# Antibody edits at the surface of a Pseudomonas NTF2-family protein

The target is a Pseudomonas protein of the nuclear transport factor 2 (NTF2) family, possibly a single domain of it. Its binding site combines helix, strand and loop residues with the end of the chain. The binder is an antibody Fv, numbered sequentially along each chain.

Target sequence: MKTSHPMIAFLLASLLSCSALADDVTRENAALIQNAFNDQRAGQGGIFQLLADDVVWGVAGNSPVSGTYRSREQFMTEAVKPITDQLATPIVPSVRQIVAQGSLVVAYWDGQATAKDGSRYTNSYSWHMQLKNGRITHVTAFLDTWRLVELMN

Starting Fv: VH: EVQLVESGGGLVQPGGSLRLSCAASGFSLSLFGIHWVRQAPGKGLEWVAYIKPSVGYTSYADSVKGRFTISADTSKNTAYLQMNSLRAEDTAVYYCARRGSWLDLKPGSSGNLFFAYWGQGTLVTVSS VL: DIQMTQSPSSLSASVGDRVTITCRASQSISDDLAWYQQKPGKAPKLLIYSASTLQSGVPSRFSGSRSGTDFTLTISSLQPEDFATYYCQQYKSAYRTFGQGTKVEIK

A model of the two together, with the target as the first chain:
Amino acid sequence: MKTSHPMIAFLLASLLSCSALADDVTRENAALIQNAFNDQRAGQGGIFQLLADDVVWGVAGNSPVSGTYRSREQFMTEAVKPITDQLATPIVPSVRQIVAQGSLVVAYWDGQATAKDGSRYTNSYSWHMQLKNGRITHVTAFLDTWRLVELMN
Amino acid sequence: EVQLVESGGGLVQPGGSLRLSCAASGFSLSLFGIHWVRQAPGKGLEWVAYIKPSVGYTSYADSVKGRFTISADTSKNTAYLQMNSLRAEDTAVYYCARRGSWLDLKPGSSGNLFFAYWGQGTLVTVSS
Amino acid sequence: DIQMTQSPSSLSASVGDRVTITCRASQSISDDLAWYQQKPGKAPKLLIYSASTLQSGVPSRFSGSRSGTDFTLTISSLQPEDFATYYCQQYKSAYRTFGQGTKVEIK
Repeated sequence: MKTSHPMIAFLLASLLSCSALADDVTRENAALIQNAFNDQRAGQGGIFQLLADDVVWGVAGNSPVSGTYRSREQFMTEAVKPITDQLATPIVPSVRQIVAQGSLVVAYWDGQATAKDGSRYTNSYSWHMQLKNGRITHVTAFLDTWRLVELMN
Repeated sequence: EVQLVESGGGLVQPGGSLRLSCAASGFSLSLFGIHWVRQAPGKGLEWVAYIKPSVGYTSYADSVKGRFTISADTSKNTAYLQMNSLRAEDTAVYYCARRGSWLDLKPGSSGNLFFAYWGQGTLVTVSS
Repeated sequence: DIQMTQSPSSLSASVGDRVTITCRASQSISDDLAWYQQKPGKAPKLLIYSASTLQSGVPSRFSGSRSGTDFTLTISSLQPEDFATYYCQQYKSAYRTFGQGTKVEIK
């Protein structure tokens, strides 16, 4: 019998290659998100630059901006701008934890800013992000919606 | 309907004290802060103080720092302005005011920190 | 601090006249400017926010505009009920400041 189970060897190599590629995708996606948060802290861009044009962004909970946005343009115009219009400074993120599995990355982070009225705005977020080809295609965002209502009212 | 009603104005001697009240209805002080704006006789408008009860934030004009204290009782939906060490130049009509709500703005608006709602005012006279 | 310089301090005009009032900010405030009308013995009333947006219920003869740091309130055809003092106010910063006011008298 020669080493002539090439079908078995090919199947095993293919299975190992798929597993290694999945681990690489997990590490790449986690690094991409962490780097975007680091860029945000440095004032050099941020997480929104990773959004696909047709991203679906869900804001969980019950707030004036809670709901589903179905493009980057809609999300930036109808959710982000109303919030940033109340701020004197950008939101500075502090990442507490990033958890990733394949195309899914979850970021738990705290944000702080100065509101235009001079008061401090703080919140805590859990962003559940689905990535494809280095772009964010779906987000479910959890945050303290009471803090958001206070800021925006 | 949003309403603001000031009370507590009157005549007081220099160095005296007075407490103004601003009773709010149609919205909650747990969601909105209250400003005090005053107007001396024949003069323009001057911002005096601000409270945001939800986060315990207060701020004051330099002209009243250390003498005036703004507070709120959210259970009574009422803001207060405690005025101590009163001076003749504190003579004014005192208005309470609230900002606009972002949710009520027309599309394209950049902010809501203007004063959309005003009370009728209460007169404070500091006379030697 | 952002100072608001308002002019003129007073003016007299006839019913039907076009009236302009100007306000200049000491630095850029973008469109974060409001206009108020105040009649004698009454509280100020918001007319315009975001430099040019009319508050609900304000007659269309009122308009606002911006050119850089210069802001203008225009009354296209003055009416008898427009006798009042007008104030601009910046809200770019947390320390809001008002212009000195313009008293409009009807001849």

Every structure here is predicted, and every verdict on binding is computed from those structures rather than measured. Each step edits the reference, the best design so far, and is compared with it.

## Heavy-chain Ser30Arg + Tyr57Trp

Ser30, in CDR-H1, grazes target Trp146 and Glu150, while Tyr57, in CDR-H2, lies against target Gly118 and Ser119. Set against the reference, the Ser30Arg + Tyr57Trp variant is predicted to be far inferior, and is dropped. The complex cannot be modelled reliably. Both side chains grow, so crowding is plausible, but either could be responsible.

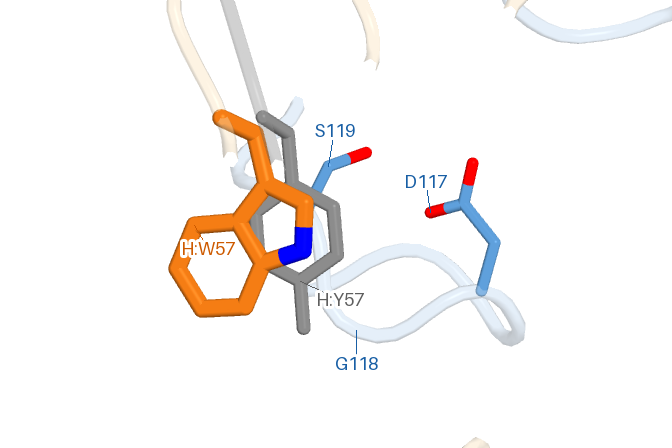
Heavy-chain Tyr57Trp beside target Asp117, Gly118 and Ser119, with the old side chain gray, the new one orange and target residues blue. Only one of the repeated predictions is pictured each time, with dashes for its possible hydrogen bonds; only those that persist from model to model count as bonds in the text.

## Heavy-chain Ser54Ala + Tyr57Asn

Ser54 rests against target Glu150, and Tyr57 covers Gly118 and Ser119. With Ser54Ala + Tyr57Asn, predicted affinity falls steeply, and the reference stands. No dependable binding arrangement emerges. Asparagine may be a poor substitute for a flat ring over this strand, although the alanine could also contribute.

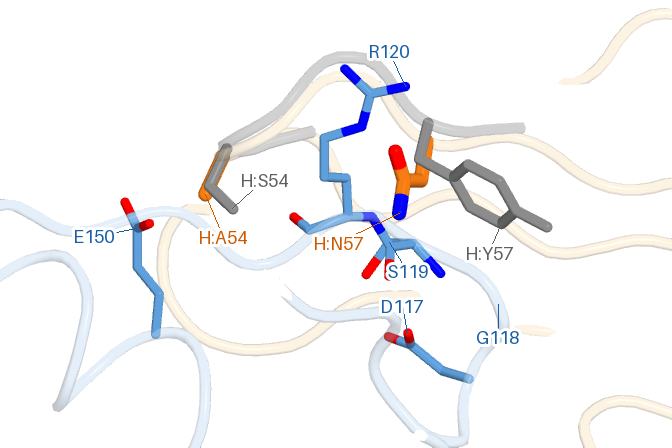
Heavy-chain Ser54Ala + Tyr57Asn, laid onto the earlier design's pose, with target Asp117 to Arg120 and Glu150.

## Heavy-chain Lys52Asn

Lys52, in CDR-H2, forms a salt bridge with target Asp117 and a hydrogen bond to Ser119. Carrying Lys52Asn, the binder is expected to bind far worse than the reference, so lysine stays. The variant's placement on the target is uncertain. Short, neutral asparagine cannot form the salt bridge, which suggests that charge and reach matter here.

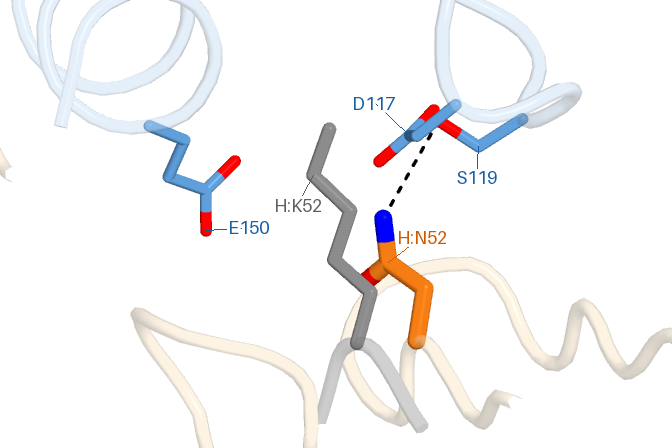
Heavy-chain Lys52Asn with target Asp117, Ser119 and Glu150.

## Light-chain Asp32Phe

Asp32, in CDR-L1, only brushes target Lys116. The computed verdict on Asp32Phe is an improved binder, which becomes the reference. The ring settles against Lys116. Elsewhere, light-chain Ala94 gains a backbone-to-backbone hydrogen bond with that lysine, and heavy-chain Asn112 a hydrogen bond to target Gln86. Lysine has a long hydrocarbon stem, and covering it seems more useful than offering a loosely placed opposite charge.

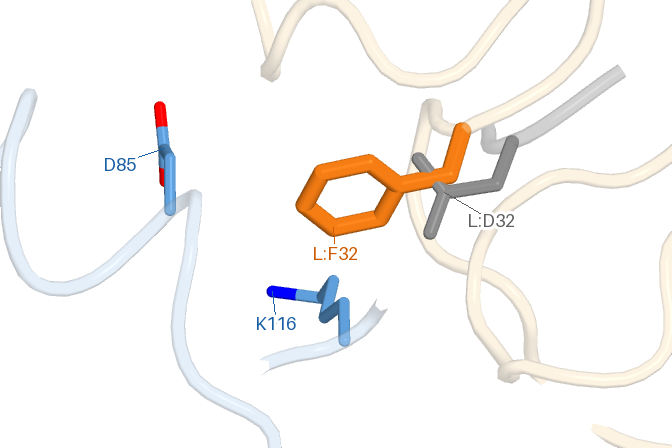
Light-chain Asp32Phe with target Asp85 and Lys116.

## Heavy-chain Tyr57Phe + light-chain Lys92Tyr

Tyr57 lies over target Gly118 and Ser119, and Lys92, in CDR-L3, has marginal contact with target Lys116. The Tyr57Phe + Lys92Tyr variant proves superior in predicted binding, and both edits are carried forward. Phe57 keeps the strand contacts without a hydroxyl, Tyr92 leans on Lys116, and heavy-chain Lys52 gains a hydrogen bond to the backbone of target Glu150. Replacing a like charge near Lys116 with a ring may help, though neither edit is isolated.

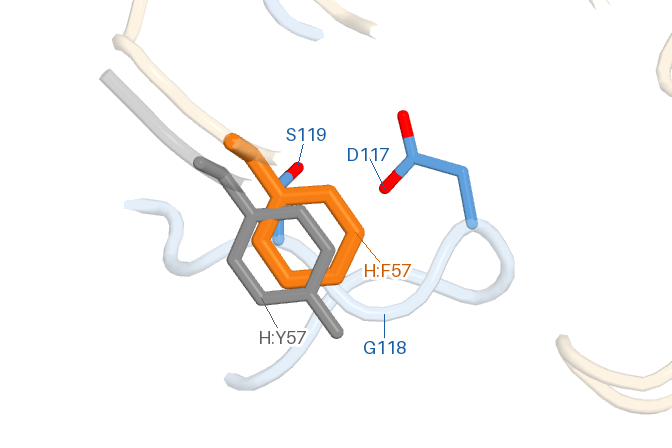
Heavy-chain Tyr57Phe with target Asp117, Gly118 and Ser119.

## Heavy-chain Ser54His + light-chain Tyr92Gln

Ser54 contacts target Glu150, and Tyr92 contacts target Lys116. Under Ser54His + Tyr92Gln, predicted affinity holds roughly steady, and the reference is kept. His54 still meets Glu150, whereas Gln92 scarcely reaches Lys116. Either both positions are tolerant or a gain at one offsets a loss at the other.

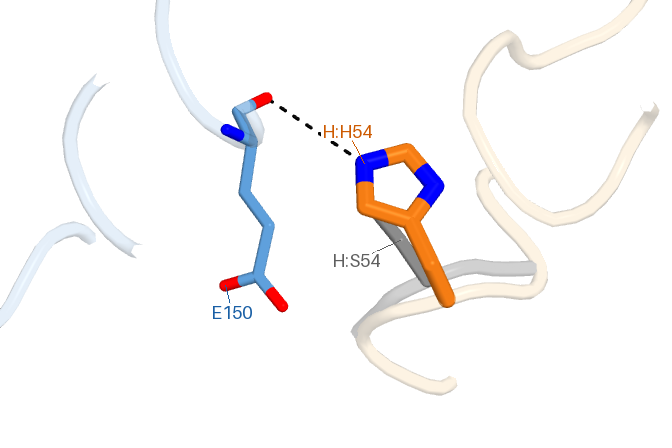
Heavy-chain Ser54His with target Glu150.

## Heavy-chain Phe32Tyr + light-chain Ser93Phe

Heavy-chain Phe32 sits against the target's last residue, Asn153, while Ser93 skims target Lys116. Carrying Phe32Tyr + Ser93Phe, the binder is predicted to bind better and becomes the reference. Tyr32 retains the ring contact and adds a hydrogen bond to Asn153, whose backbone now also bonds with heavy-chain Lys52. Phe93 remains peripheral. The new hydroxyl is an appealing explanation, but the credit belongs to the pair.

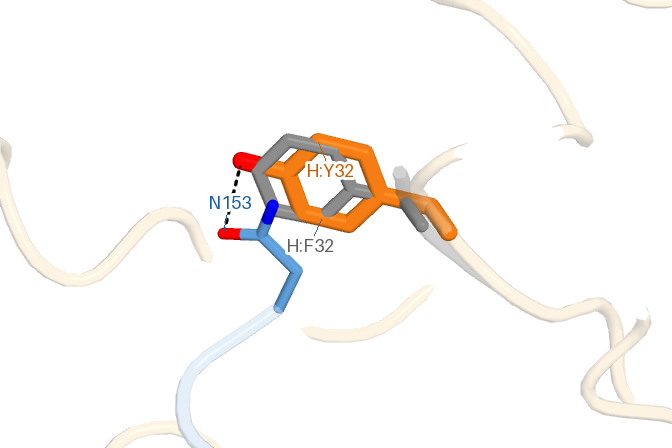
Heavy-chain Phe32Tyr with target Asn153.

## Light-chain Phe32Ile

In the present reference, light-chain Phe32 touches both Asp85 and Lys116 of the target. The modelled verdict on Phe32Ile is a severely impaired binder, and the edit is discarded. Isoleucine makes no lasting target contact. Heavy-chain Trp102 picks up target Pro82, but light-chain Tyr92 leaves Lys116, and the backbones of heavy-chain Ser109 and Gly111 lose their hydrogen bonds to target Lys81 and Asp85. Hydrophobicity alone appears insufficient: the ring's length and flat shape may support the neighbouring contacts.

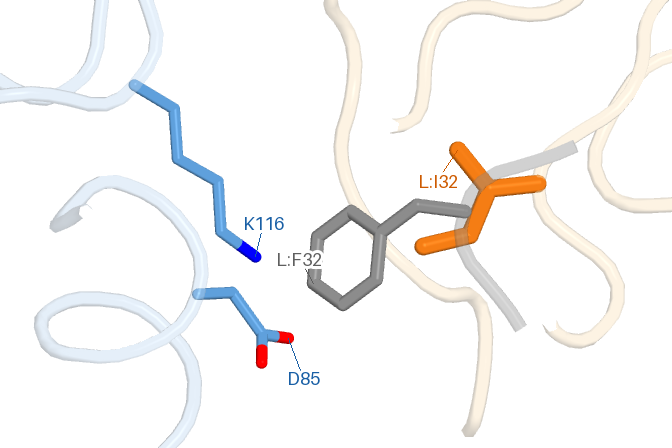
Light-chain Phe32Ile with target Asp85 and Lys116.

## Heavy-chain Trp102Tyr

Trp102, in CDR-H3, nestles against target Pro64 and Met152. In predicted binding, the Trp102Tyr variant is practically indistinguishable from the reference, so tryptophan stays. Tyrosine keeps those contacts and adds Pro82, suggesting that this nonpolar patch accepts a smaller aromatic side chain.

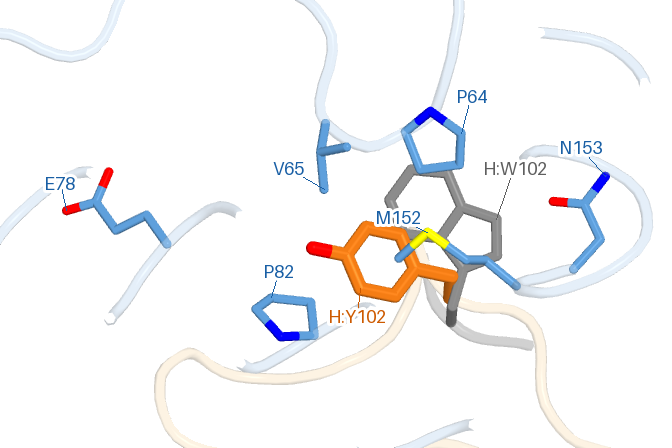
Heavy-chain Trp102Tyr among target Pro64, Val65, Glu78, Pro82, Met152 and Asn153.

## Heavy-chain Tyr32Phe + Gly108Asp

Tyr32 touches and hydrogen-bonds to target Asn153, while Gly108, in CDR-H3, lies at the fringe of target Lys81. With Tyr32Phe + Gly108Asp, expected affinity drops sharply, and neither edit is kept. Phe32 touches Asn153 without the hydrogen bond, and Asp108 finds no stable partner. Heavy-chain Lys52 trades the Asn153 backbone for Ser119, heavy-chain Leu113 leaves target Asp117, and Trp102 gains Pro82. The missing hydroxyl, the loss of glycine's flexibility, or both could be responsible.

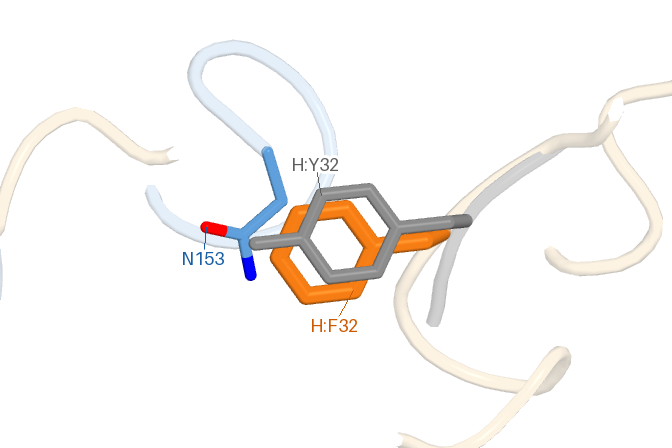
Heavy-chain Tyr32Phe with target Asn153.

## Heavy-chain Asn112His

Asn112, in CDR-H3, hydrogen-bonds to target Gln86 and the backbone of Met152. Carrying Asn112His, the binder is predicted to bind worse than the reference, which is retained. Histidine preserves those bonds and presses against both residues, but neighbouring Leu113 loses contact with target Asp117. The larger side chain may shift the loop, so added local contact need not benefit the whole interface.

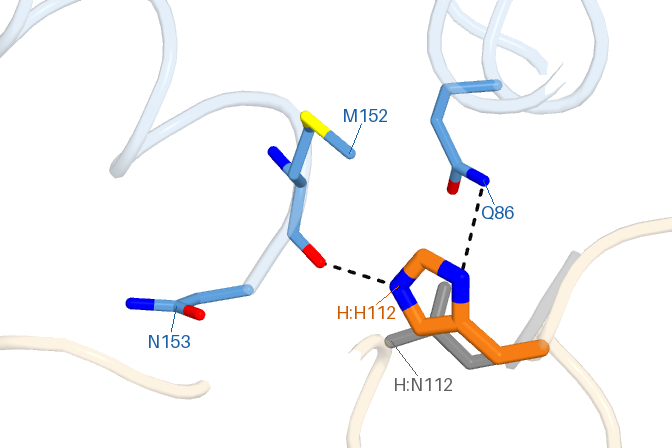
Heavy-chain Asn112His with target Gln86, Met152 and Asn153.

## Heavy-chain Trp102Phe + light-chain Phe32Ala

Trp102 meets target Pro64 and Met152, and light-chain Phe32 meets target Asp85 and Lys116. The computed verdict on Trp102Phe + Phe32Ala is a greatly impaired binder, which is set aside. No trustworthy model of the complex results. Given the earlier tyrosine and isoleucine variants, losing the light-chain ring is the likelier cause, though Phe102 is not tested alone.

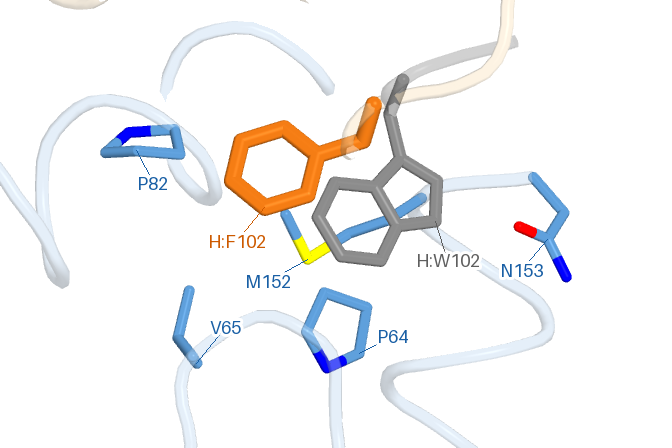
Heavy-chain Trp102Phe among target Pro64, Val65, Pro82, Met152 and Asn153.

## Heavy-chain Ser109Phe

Ser109, in CDR-H3, hydrogen-bonds through its backbone to target Lys81. Compared with the reference, Ser109Phe is predicted to be far inferior and is not adopted. Phenylalanine makes no persistent target contact, and heavy-chain Lys52 again exchanges the Asn153 backbone for Ser119. Even a backbone bond can depend on the side chain, perhaps here because a bulky ring alters the loop's shape.

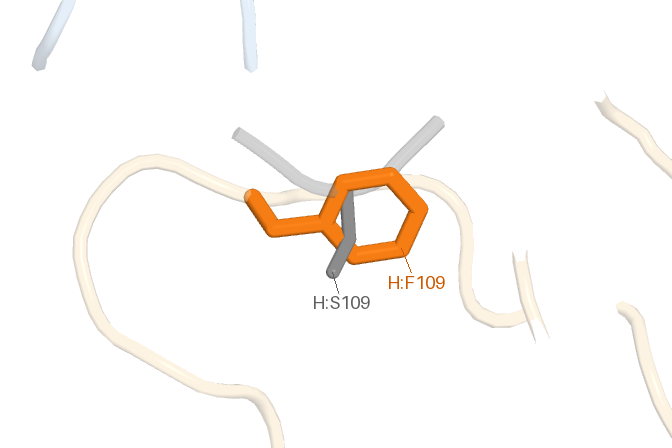
Close-up of heavy-chain Ser109Phe.

## Light-chain Phe32Asp

This edit restores the starting aspartate where phenylalanine contacts target Asp85 and Lys116. Predicted affinity falls heavily, and the reference is unchanged. The variant cannot be placed on the target with any certainty. Removing the ring and putting a negative charge near Asp85 may both be costly, and the later edits evidently do not compensate.

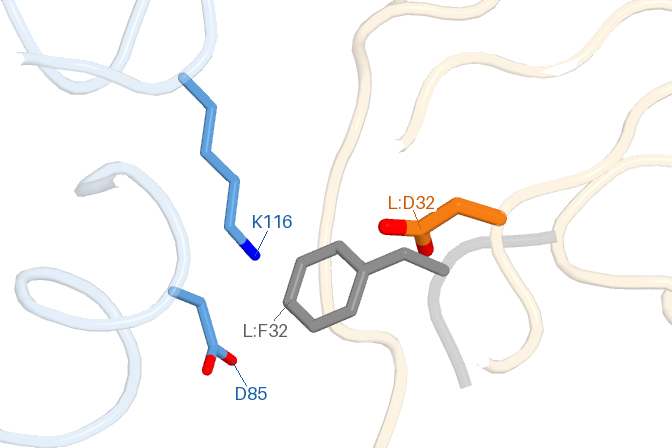
Light-chain Phe32Asp with target Asp85 and Lys116.

## The resulting design

The best design overall carries heavy-chain Phe32Tyr + Tyr57Phe and light-chain Asp32Phe + Lys92Tyr + Ser93Phe. Its interface is modelled with confidence, and it is predicted to bind far better than the starting Fv.

Final Fv: VH: EVQLVESGGGLVQPGGSLRLSCAASGFSLSLYGIHWVRQAPGKGLEWVAYIKPSVGFTSYADSVKGRFTISADTSKNTAYLQMNSLRAEDTAVYYCARRGSWLDLKPGSSGNLFFAYWGQGTLVTVSS VL: DIQMTQSPSSLSASVGDRVTITCRASQSISDFLAWYQQKPGKAPKLLIYSASTLQSGVPSRFSGSRSGTDFTLTISSLQPEDFATYYCQQYYFAYRTFGQGTKVEIK

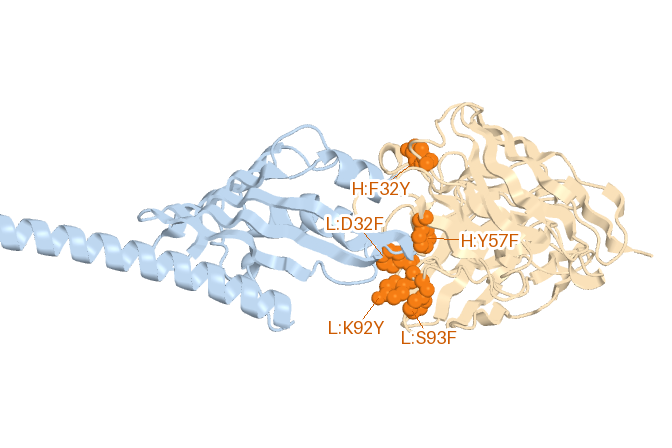
The whole final complex, with the target pale blue, the binder pale orange and side chains that differ from the start as orange spheres.

## What this target asks of a binder

Around target Lys116 and Asp117, the predictions most clearly favor an aromatic ring at light-chain 32 and a long, positive side chain at heavy-chain 52. Heavy-chain Tyr50 and Leu113 and light-chain Tyr92 and Ala94 complete this patch, and heavy-chain 57 covers the adjoining strand with phenylalanine or tyrosine.

At the target's chain end, the favored design offers hydrogen bonds from heavy-chain Tyr32, Lys52, Arg99 and Asn112. Heavy-chain Leu31 contacts target Trp146, and either tryptophan or tyrosine at heavy-chain 102 suits Pro64 and Met152.

The predictions disfavor isoleucine or aspartate at light-chain 32, asparagine at heavy-chain 52, and added bulk at heavy-chain 109 or 112, in the loop that bonds to target Lys81, Asp85 and Gln86. Tryptophan or asparagine at heavy-chain 57 and aspartate at heavy-chain 108 also warrant caution, although each is seen only alongside another edit.